The target is a bacterial mobilisation domain-containing protein from Campylobacterota.

Target sequence: MSDYQTKYKKEYNEKNKIVTIPLKNIYYEELKRRSLYYDLSVNTYAKNVITNFLNEDTTSLISPAKKEFISKYIQISRGIANNINQIAHKSNMDENIDINILIKSLQHYETEFKNFISKM

Starting binder sequence: MSKKIRKFKKQMERNYKNGIKALERAIEKKGSPELYEALEILKRLASESKEISPMLFGPLEKLEQ

This is the structural model for those sequences.
Amino acid sequence: MSDYQTKYKKEYNEKNKIVTIPLKNIYYEELKRRSLYYDLSVNTYAKNVITNFLNEDTTSLISPAKKEFISKYIQISRGIANNINQIAHKSNMDENIDINILIKSLQHYETEFKNFISKM
Amino acid sequence: MSKKIRKFKKQMERNYKNGIKALERAIEKKGSPELYEALEILKRLASESKEISPMLFGPLEKLEQ
Repeated sequence: MSDYQTKYKKEYNEKNKIVTIPLKNIYYEELKRRSLYYDLSVNTYAKNVITNFLNEDTTSLISPAKKEFISKYIQISRGIANNINQIAHKSNMDENIDINILIKSLQHYETEFKNFISKM
Repeated sequence: MSKKIRKFKKQMERNYKNGIKALERAIEKKGSPELYEALEILKRLASESKEISPMLFGPLEKLEQ
């Protein structure tokens, strides 16, 4: 186990508690079936179910389709953030950069965002 | 998961706000059609992101860790 993975486990245990719960086979098999549908491990799926129940909001597991939309939104948003940072940095340094390339990139992200919204 | 999404959402809101301010300052120093266009694109993206965010993350923002 790498030094990074060891540090990650220590931080996880400091913030989380582990509960061991015996389940009849019929309930375990149902958890496994549903976890596969959501592309989650059994433990992660069960954690989400318990957490949602305790929050009194039972509307919310992320379907694979919704997960894909969220991932795409984050990807587009990070591209926009990088463009914003480049524009701000170059504007502050009064550099005569090719701002047109940054604008075309912003237009591309805006088009991608509009396409993303239309498919929701 | 929901705390990471809230943090990401707030960071993007700050990024848009700061980027718009930076462009506005640059336009005051040396305005150009290109800088005005970039500012308008950023404003539209900020507004659209603000409108879509509750639709994407609403249920996830209700979740506890």

All structures here are predicted, and every binding outcome is inferred from them rather than measured.

## Candidate 1: Glu48 and Leu56

Glu48→Leu, in the binder's second helix, and Leu56→Phe, in the loop after it, together improve the modelled interface. Glu48 sits against target Phe113, close to the like-charged Glu110. Leucine keeps the ring contact and presumably relieves the repulsion. Binder Phe56 stays on target Tyr73 and here reaches Ile70 in place of Lys66 and Met120. Neither change can be credited alone, and both are carried forward.

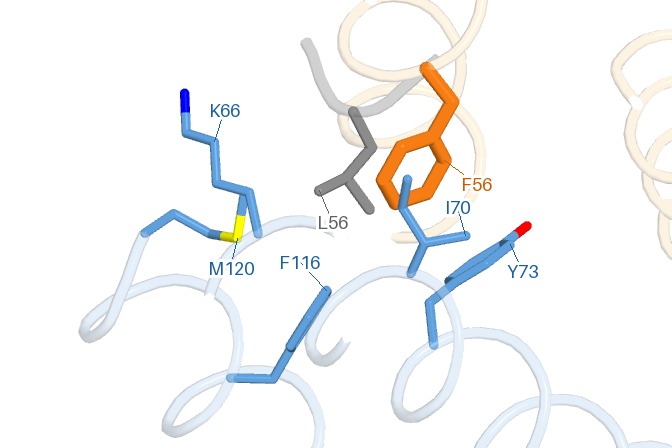
Leu56→Phe, with the old side chain in gray, the new one in orange, and target residues including Ile70, Tyr73 and Met120 in blue. Here and below, any dashes link polar atoms that lie close in one sampled model; the description keeps to bonds found in a majority of the models.

## Candidate 2: Phe8

Phe8→Asp, in the binder's first helix, is predicted to be deleterious. The phenyl ring spans target Tyr73, Ile74, Ser77 and Arg78, whereas aspartate reaches only Ile74. The binder shifts, and its Tyr16 leaves target Ile80. A short, charged side chain is probably poor cover for this largely nonpolar patch, and Phe8 stays.

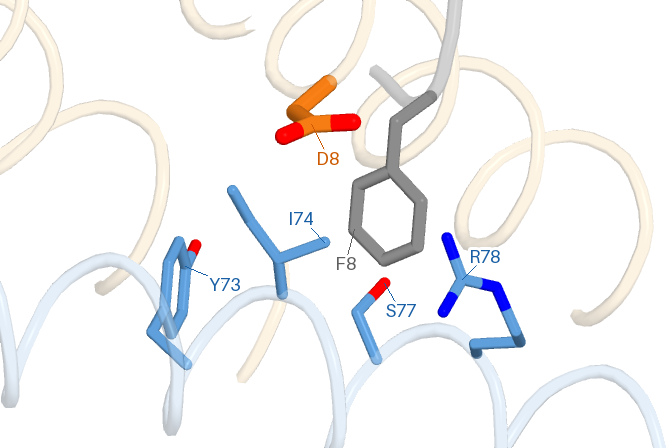
Phe8→Asp beside target Tyr73, Ile74, Ser77 and Arg78.

## Candidate 3: Lys29 and Arg44

With Lys29→Tyr in the first helix and Arg44→Lys in the second, predicted affinity is lower. Tyrosine gives up the salt bridge from binder Lys29 to target Asp94 and finds no lasting partner. Lysine at 44 keeps the charge but only grazes target Glu110, which the longer arginine pairs with. Either lost bridge could account for the result, and both changes are dropped.

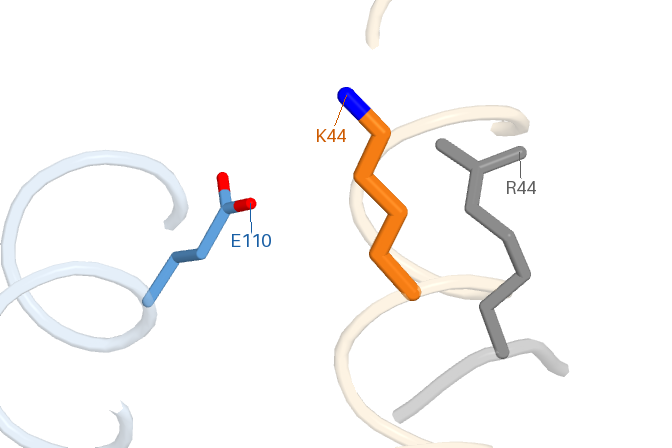
Arg44→Lys near target Glu110.

## Candidate 4: Pro59 and Leu63

Pro59→Asp and Leu63→Glu, both in the binder's tail, are predicted to be neutral together. Neither original residue has a consistent partner here. Asp59 forms a salt bridge with target Lys66, and Glu63 rests against target Thr59. Such contacts on a loop may barely repay the cost of shedding water and ordering the chain. The pair is not kept.

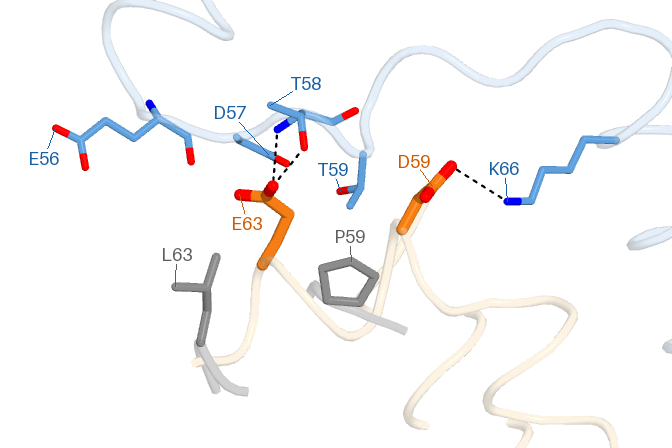
Leu63→Glu and Pro59→Asp with target residues including Thr59 and Lys66, the old binder overlaid on the new pose.

## Candidate 5: Pro59 alone

Pro59→Asp by itself leaves predicted affinity about where it is. This time the aspartate only brushes target Lys66, which suggests that their pairing is loose. The bridge between binder Lys29 and target Asp94 also disappears, for no evident reason. Proline remains.

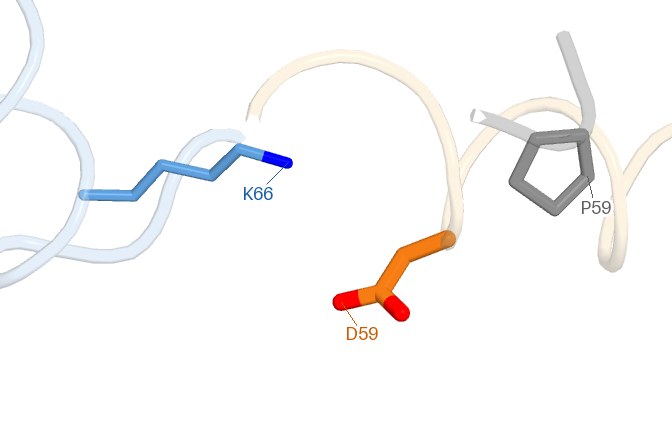
Pro59→Asp near target Lys66, with the old binder superposed on the new pose.

## Candidate 6: Glu37 and Ile41

In the second helix, Glu37→Leu and Ile41→Leu perform on a par with the best design so far in silico. Leu37 keeps touching target Ile103 but cannot hydrogen-bond to Gln107. Leu41 retains target Leu106 and Gln107 and adds Ile103. The extra nonpolar contact may offset the lost bond, or both may matter little. Neither change is adopted.

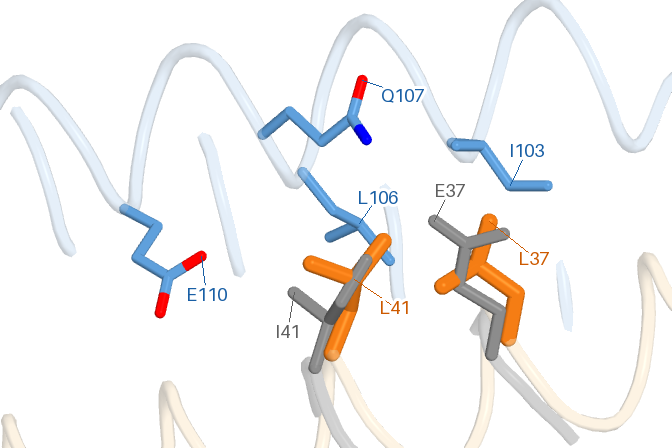
Ile41→Leu and Glu37→Leu facing target Ile103, Leu106, Gln107 and Glu110.

## Candidate 7: Glu34 and Glu37

With Glu34→Phe and Glu37→Phe, the modelled interface deteriorates sharply. The rings meet the same target residues as the glutamates, Ile99, Ile103 and Gln107, though the hydrogen bond to Gln107 goes. Candidate 6 loses that bond without a net penalty, so the contacts do not explain so large a drop. Perhaps the start of the second helix accommodates two bulky rings poorly. Both glutamates stay.

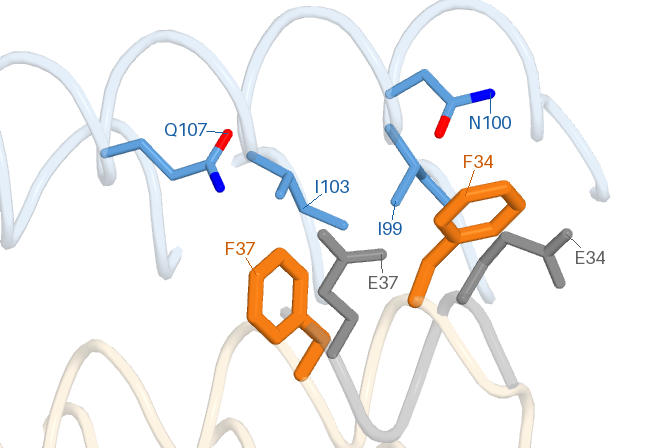
Glu34→Phe and Glu37→Phe beside target Ile99, Asn100, Ile103 and Gln107.

## Candidate 8: Ser49

Ser49→Asp, late in the second helix, is computed to be favorable. Serine hydrogen-bonds to target Tyr73 and touches Phe113, while aspartate keeps the bond and lies against the tyrosine itself. A carboxylate is a strong acceptor for a phenolic hydroxyl, which plausibly explains the gain. Binder Ile5 also comes into contact with target Tyr73 and Ile74. Asp49 joins the best design so far.

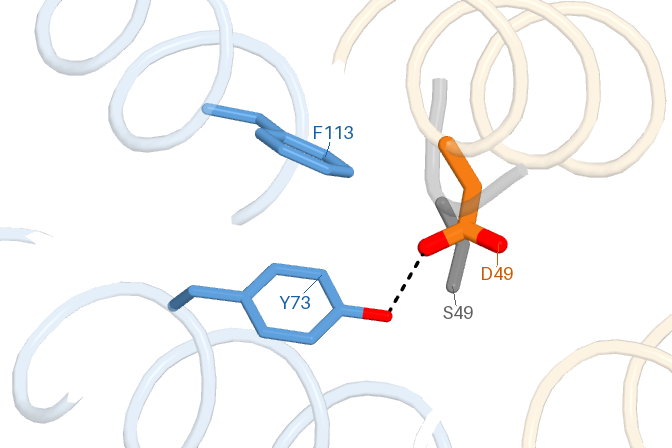
Ser49→Asp with target Tyr73 and Phe113.

## Candidate 9: Glu37

The charge reversal Glu37→Lys makes little difference in silico. Lysine still lies against target Ile103, as its long aliphatic stem allows, but the hydrogen bond to Gln107 is gone. Neither that bond nor a negative charge seems essential at this binder position. The change is not carried forward.

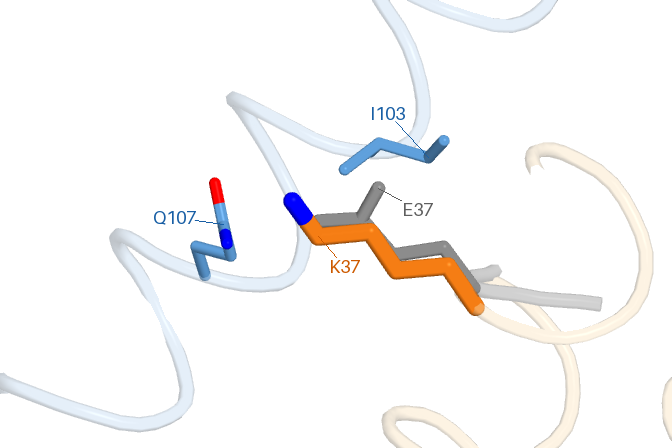
Glu37→Lys next to target Ile103 and Gln107.

## Candidate 10: Glu34 and Leu45

The candidate combining Glu34→Arg and Leu45→Ala underperforms in silico. Arg34 keeps target Ile99 and exchanges contact with Ile103 for a hydrogen bond to Asn100. Binder Leu45 reaches target Ile80, Leu106 and Glu110, spanning two helices, while alanine merely skims Leu106 and Tyr109. An underfilled hydrophobic groove is a likely cause, although the arginine may contribute. Both changes are discarded.

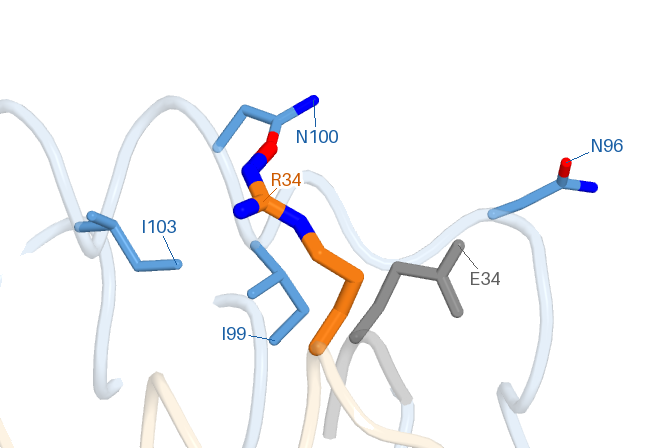
Glu34→Arg among target Asn96, Ile99, Asn100 and Ile103.

## Candidate 11: Ile5 and Glu37

Pairing Ile5→Phe with Glu37→Lys is predicted to be neutral. Near the start of the first helix, phenylalanine covers the same target residues as isoleucine: Ile70, Tyr73 and Ile74. Binder Lys37 again keeps target Ile103 and loses the bond to Gln107. The larger ring apparently finds no useful new surface, and the design stays as it is.

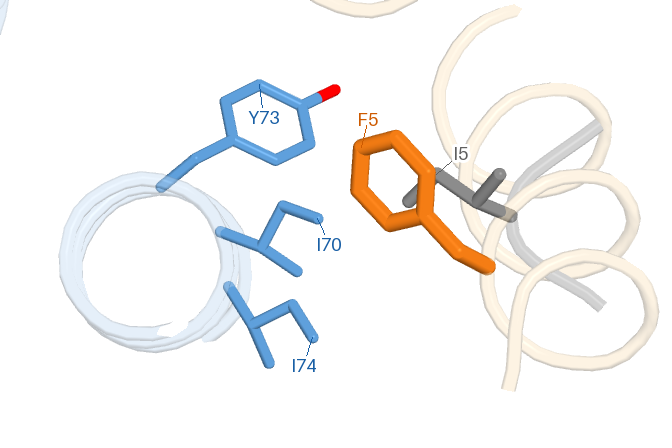
Ile5→Phe against target Ile70, Tyr73 and Ile74.

## Candidate 12: Met1 and Leu23

Met1→Asp at the binder's N-terminus and Leu23→Tyr in its first helix are computed to be unfavorable together. Aspartate loses methionine's contact with target Thr59. Tyrosine keeps target Ile87, adds Ala88 and hydrogen-bonds to the backbone of Ile84. Meanwhile, binder Ile5 comes away from target Tyr73 and Ile74. The N-terminal losses may outweigh the new contacts, but either change could cause them, and neither is kept.

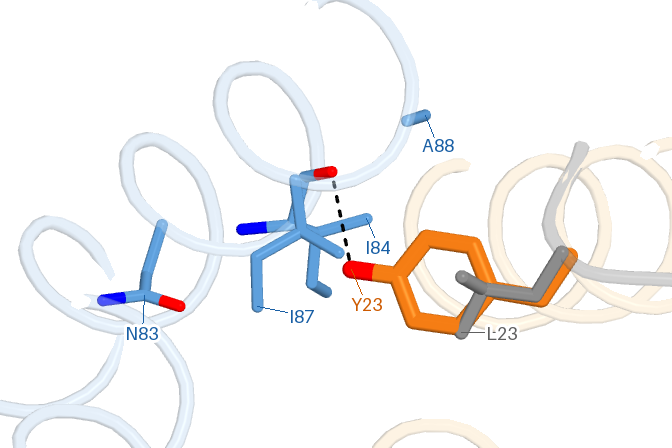
Leu23→Tyr with target Asn83, Ile84, Ile87 and Ala88, the old binder overlaid on the new pose.

## Candidate 13: Glu51

After Glu51→Lys, at the end of the second helix, predicted affinity is essentially unchanged. The glutamate only just reaches target Ile117, and lysine has no regular partner. The position seems too peripheral for its charge to matter, and Glu51 remains.

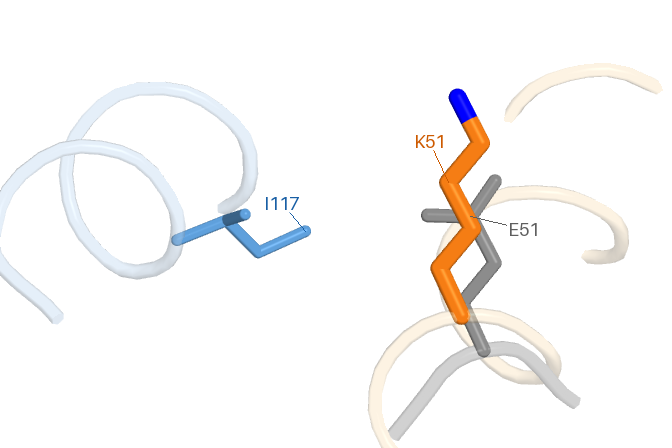
Glu51→Lys near target Ile117.

## Candidate 14: Met55

Met55→Leu, in the loop after the second helix, is computed to be neutral. Both side chains rest on target Met120, and the other contacts hold steady, as one might expect from exchanging nonpolar residues of similar size. Leucine is not adopted.

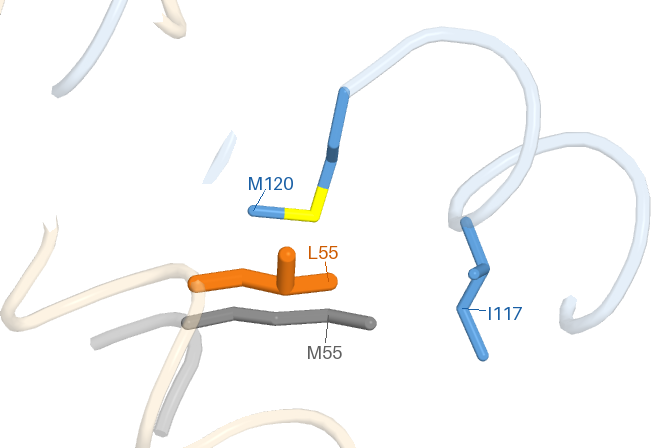
Met55→Leu beside target Ile117 and Met120.

## Candidate 15: Lys30 and Met55

With Lys30→Arg between the helices and Met55→Glu, the binder outperforms the best design so far in silico. Neither residue at position 30 engages the target consistently, and Glu55 gives up target Met120 for a glancing approach to Lys66, so the direct contacts offer little explanation. The benefit may be indirect: binder Leu45, Leu48 and Ile52 gain contact with target Phe113, Lys114 and Met120, respectively. Both changes go forward, their separate effects unknown.

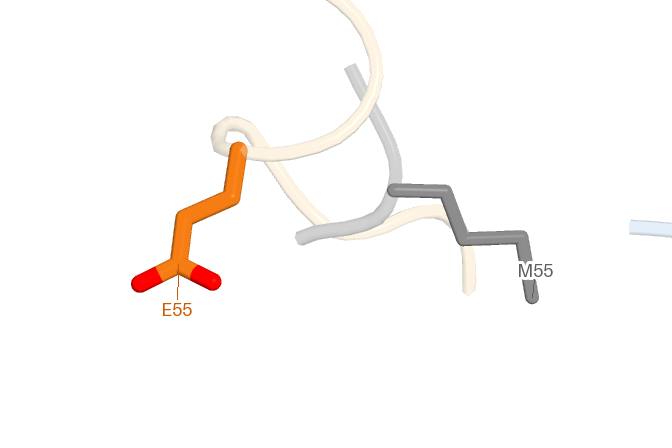
Met55→Glu, with the old binder superposed on the new pose and no target residue near enough to be drawn.

## Candidate 16: Phe56 and Pro59

Phe56→Val and Pro59→Val leave the modelled interface about as favorable as before. In the best design so far, Phe56 lies against target Phe69, Phe116 and Met120, with a backbone hydrogen bond to Lys66. Valine instead meets target Phe69, Ile70 and Tyr73. Binder position 59 moves from target Thr58 and Thr59 to Ile62 and Ile70 as the binder resettles. The tail seems to have comparable alternative arrangements, and the valines are not kept.

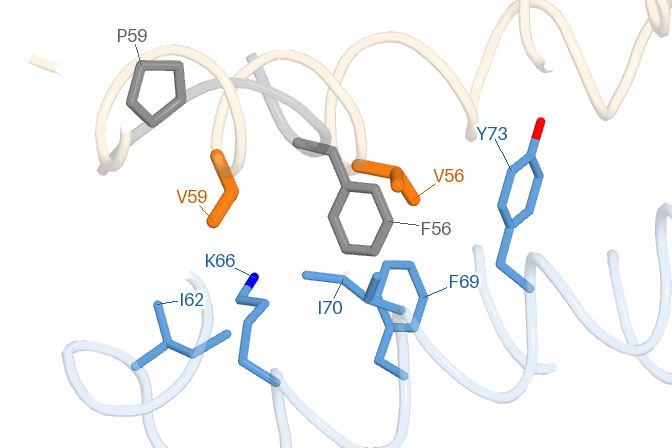
Phe56→Val and Pro59→Val with target Ile62, Lys66, Phe69, Ile70 and Tyr73, the old binder overlaid on the new pose.

## Candidate 17: Leu45

Predicted affinity is lower with Leu45→Met. Methionine keeps target Ile80 and Glu110 and trades Phe113 for Leu106 and Tyr109, while binder Met12 loses target Ala81. Touching more of the target does not guarantee a better fit. Branched leucine probably matches this groove better than the longer, more flexible methionine, and it is retained.

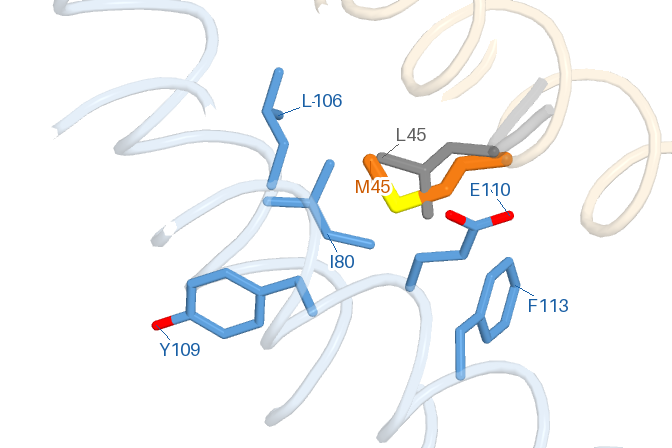
Leu45→Met among target Ile80, Leu106, Tyr109, Glu110 and Phe113.

## Candidate 18: Tyr16 and Ile41

Tyr16→Met and Ile41→Thr, one in each binder helix, are predicted to be strongly deleterious together. Tyrosine covers target Ile80 and Ile84, whereas methionine scarcely reaches Ile80 and Phe113. Threonine still meets target Leu106 and Gln107, but is smaller and more polar than isoleucine. Both plausibly thin the hydrophobic core of the interface, though their shares cannot be separated. Neither is kept.

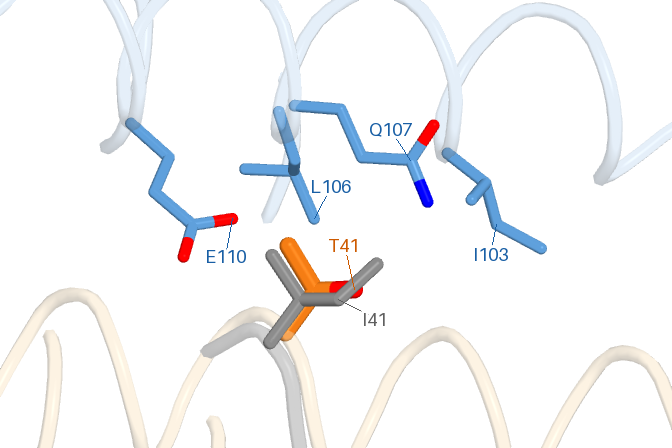
Ile41→Thr facing target Ile103, Leu106, Gln107 and Glu110.

## The resulting design

The best design overall is candidate 15, which carries Lys30→Arg, Glu48→Leu, Ser49→Asp, Met55→Glu and Leu56→Phe. It outperforms the starting binder by a wide margin in silico, and its interface is predicted with confidence.

Final binder sequence: MSKKIRKFKKQMERNYKNGIKALERAIEKRGSPELYEALEILKRLASLDKEISPEFFGPLEKLEQ

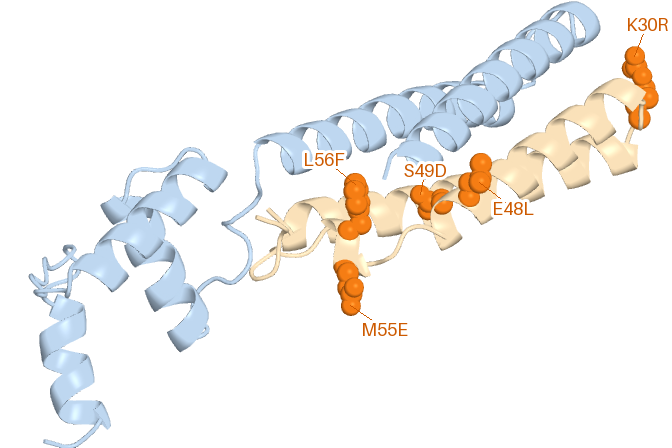
The whole final complex, with the target in pale blue, the binder in pale orange and the side chains that differ from the start as orange spheres.

## What this target wants

The predictions favor two helices laying well-fitted nonpolar side chains along the target's helical face. On the binder's first helix, that means an aromatic Phe8 over target Tyr73 and Ile74, and probably Tyr16 over target Ile80 and Ile84. On the second, it means Leu45 between target Ile80 and Phe113, and probably Ile41 against target Leu106. Single changes support Phe8 and Leu45, while the case for Tyr16 and Ile41 rests on a pair.

Around this core, the models favor aspartate at binder position 49 to accept a hydrogen bond from target Tyr73. Paired changes suggest that target Glu110 is best met by arginine at 44, with leucine rather than glutamate nearby at 48. The favored loop has a nonpolar residue at 56, and Glu55 is favored in combination with Arg30. Binder positions 37 and 51 tolerate either charge, and positions 5 and 59 also allow some variation.

The predictions argue against aspartate at binder position 8 and methionine at 45. They also disfavor combinations that trim the core side chains, break the salt bridges to target Asp94 and Glu110, couple Asp1 with Tyr23, or put phenylalanine at both 34 and 37.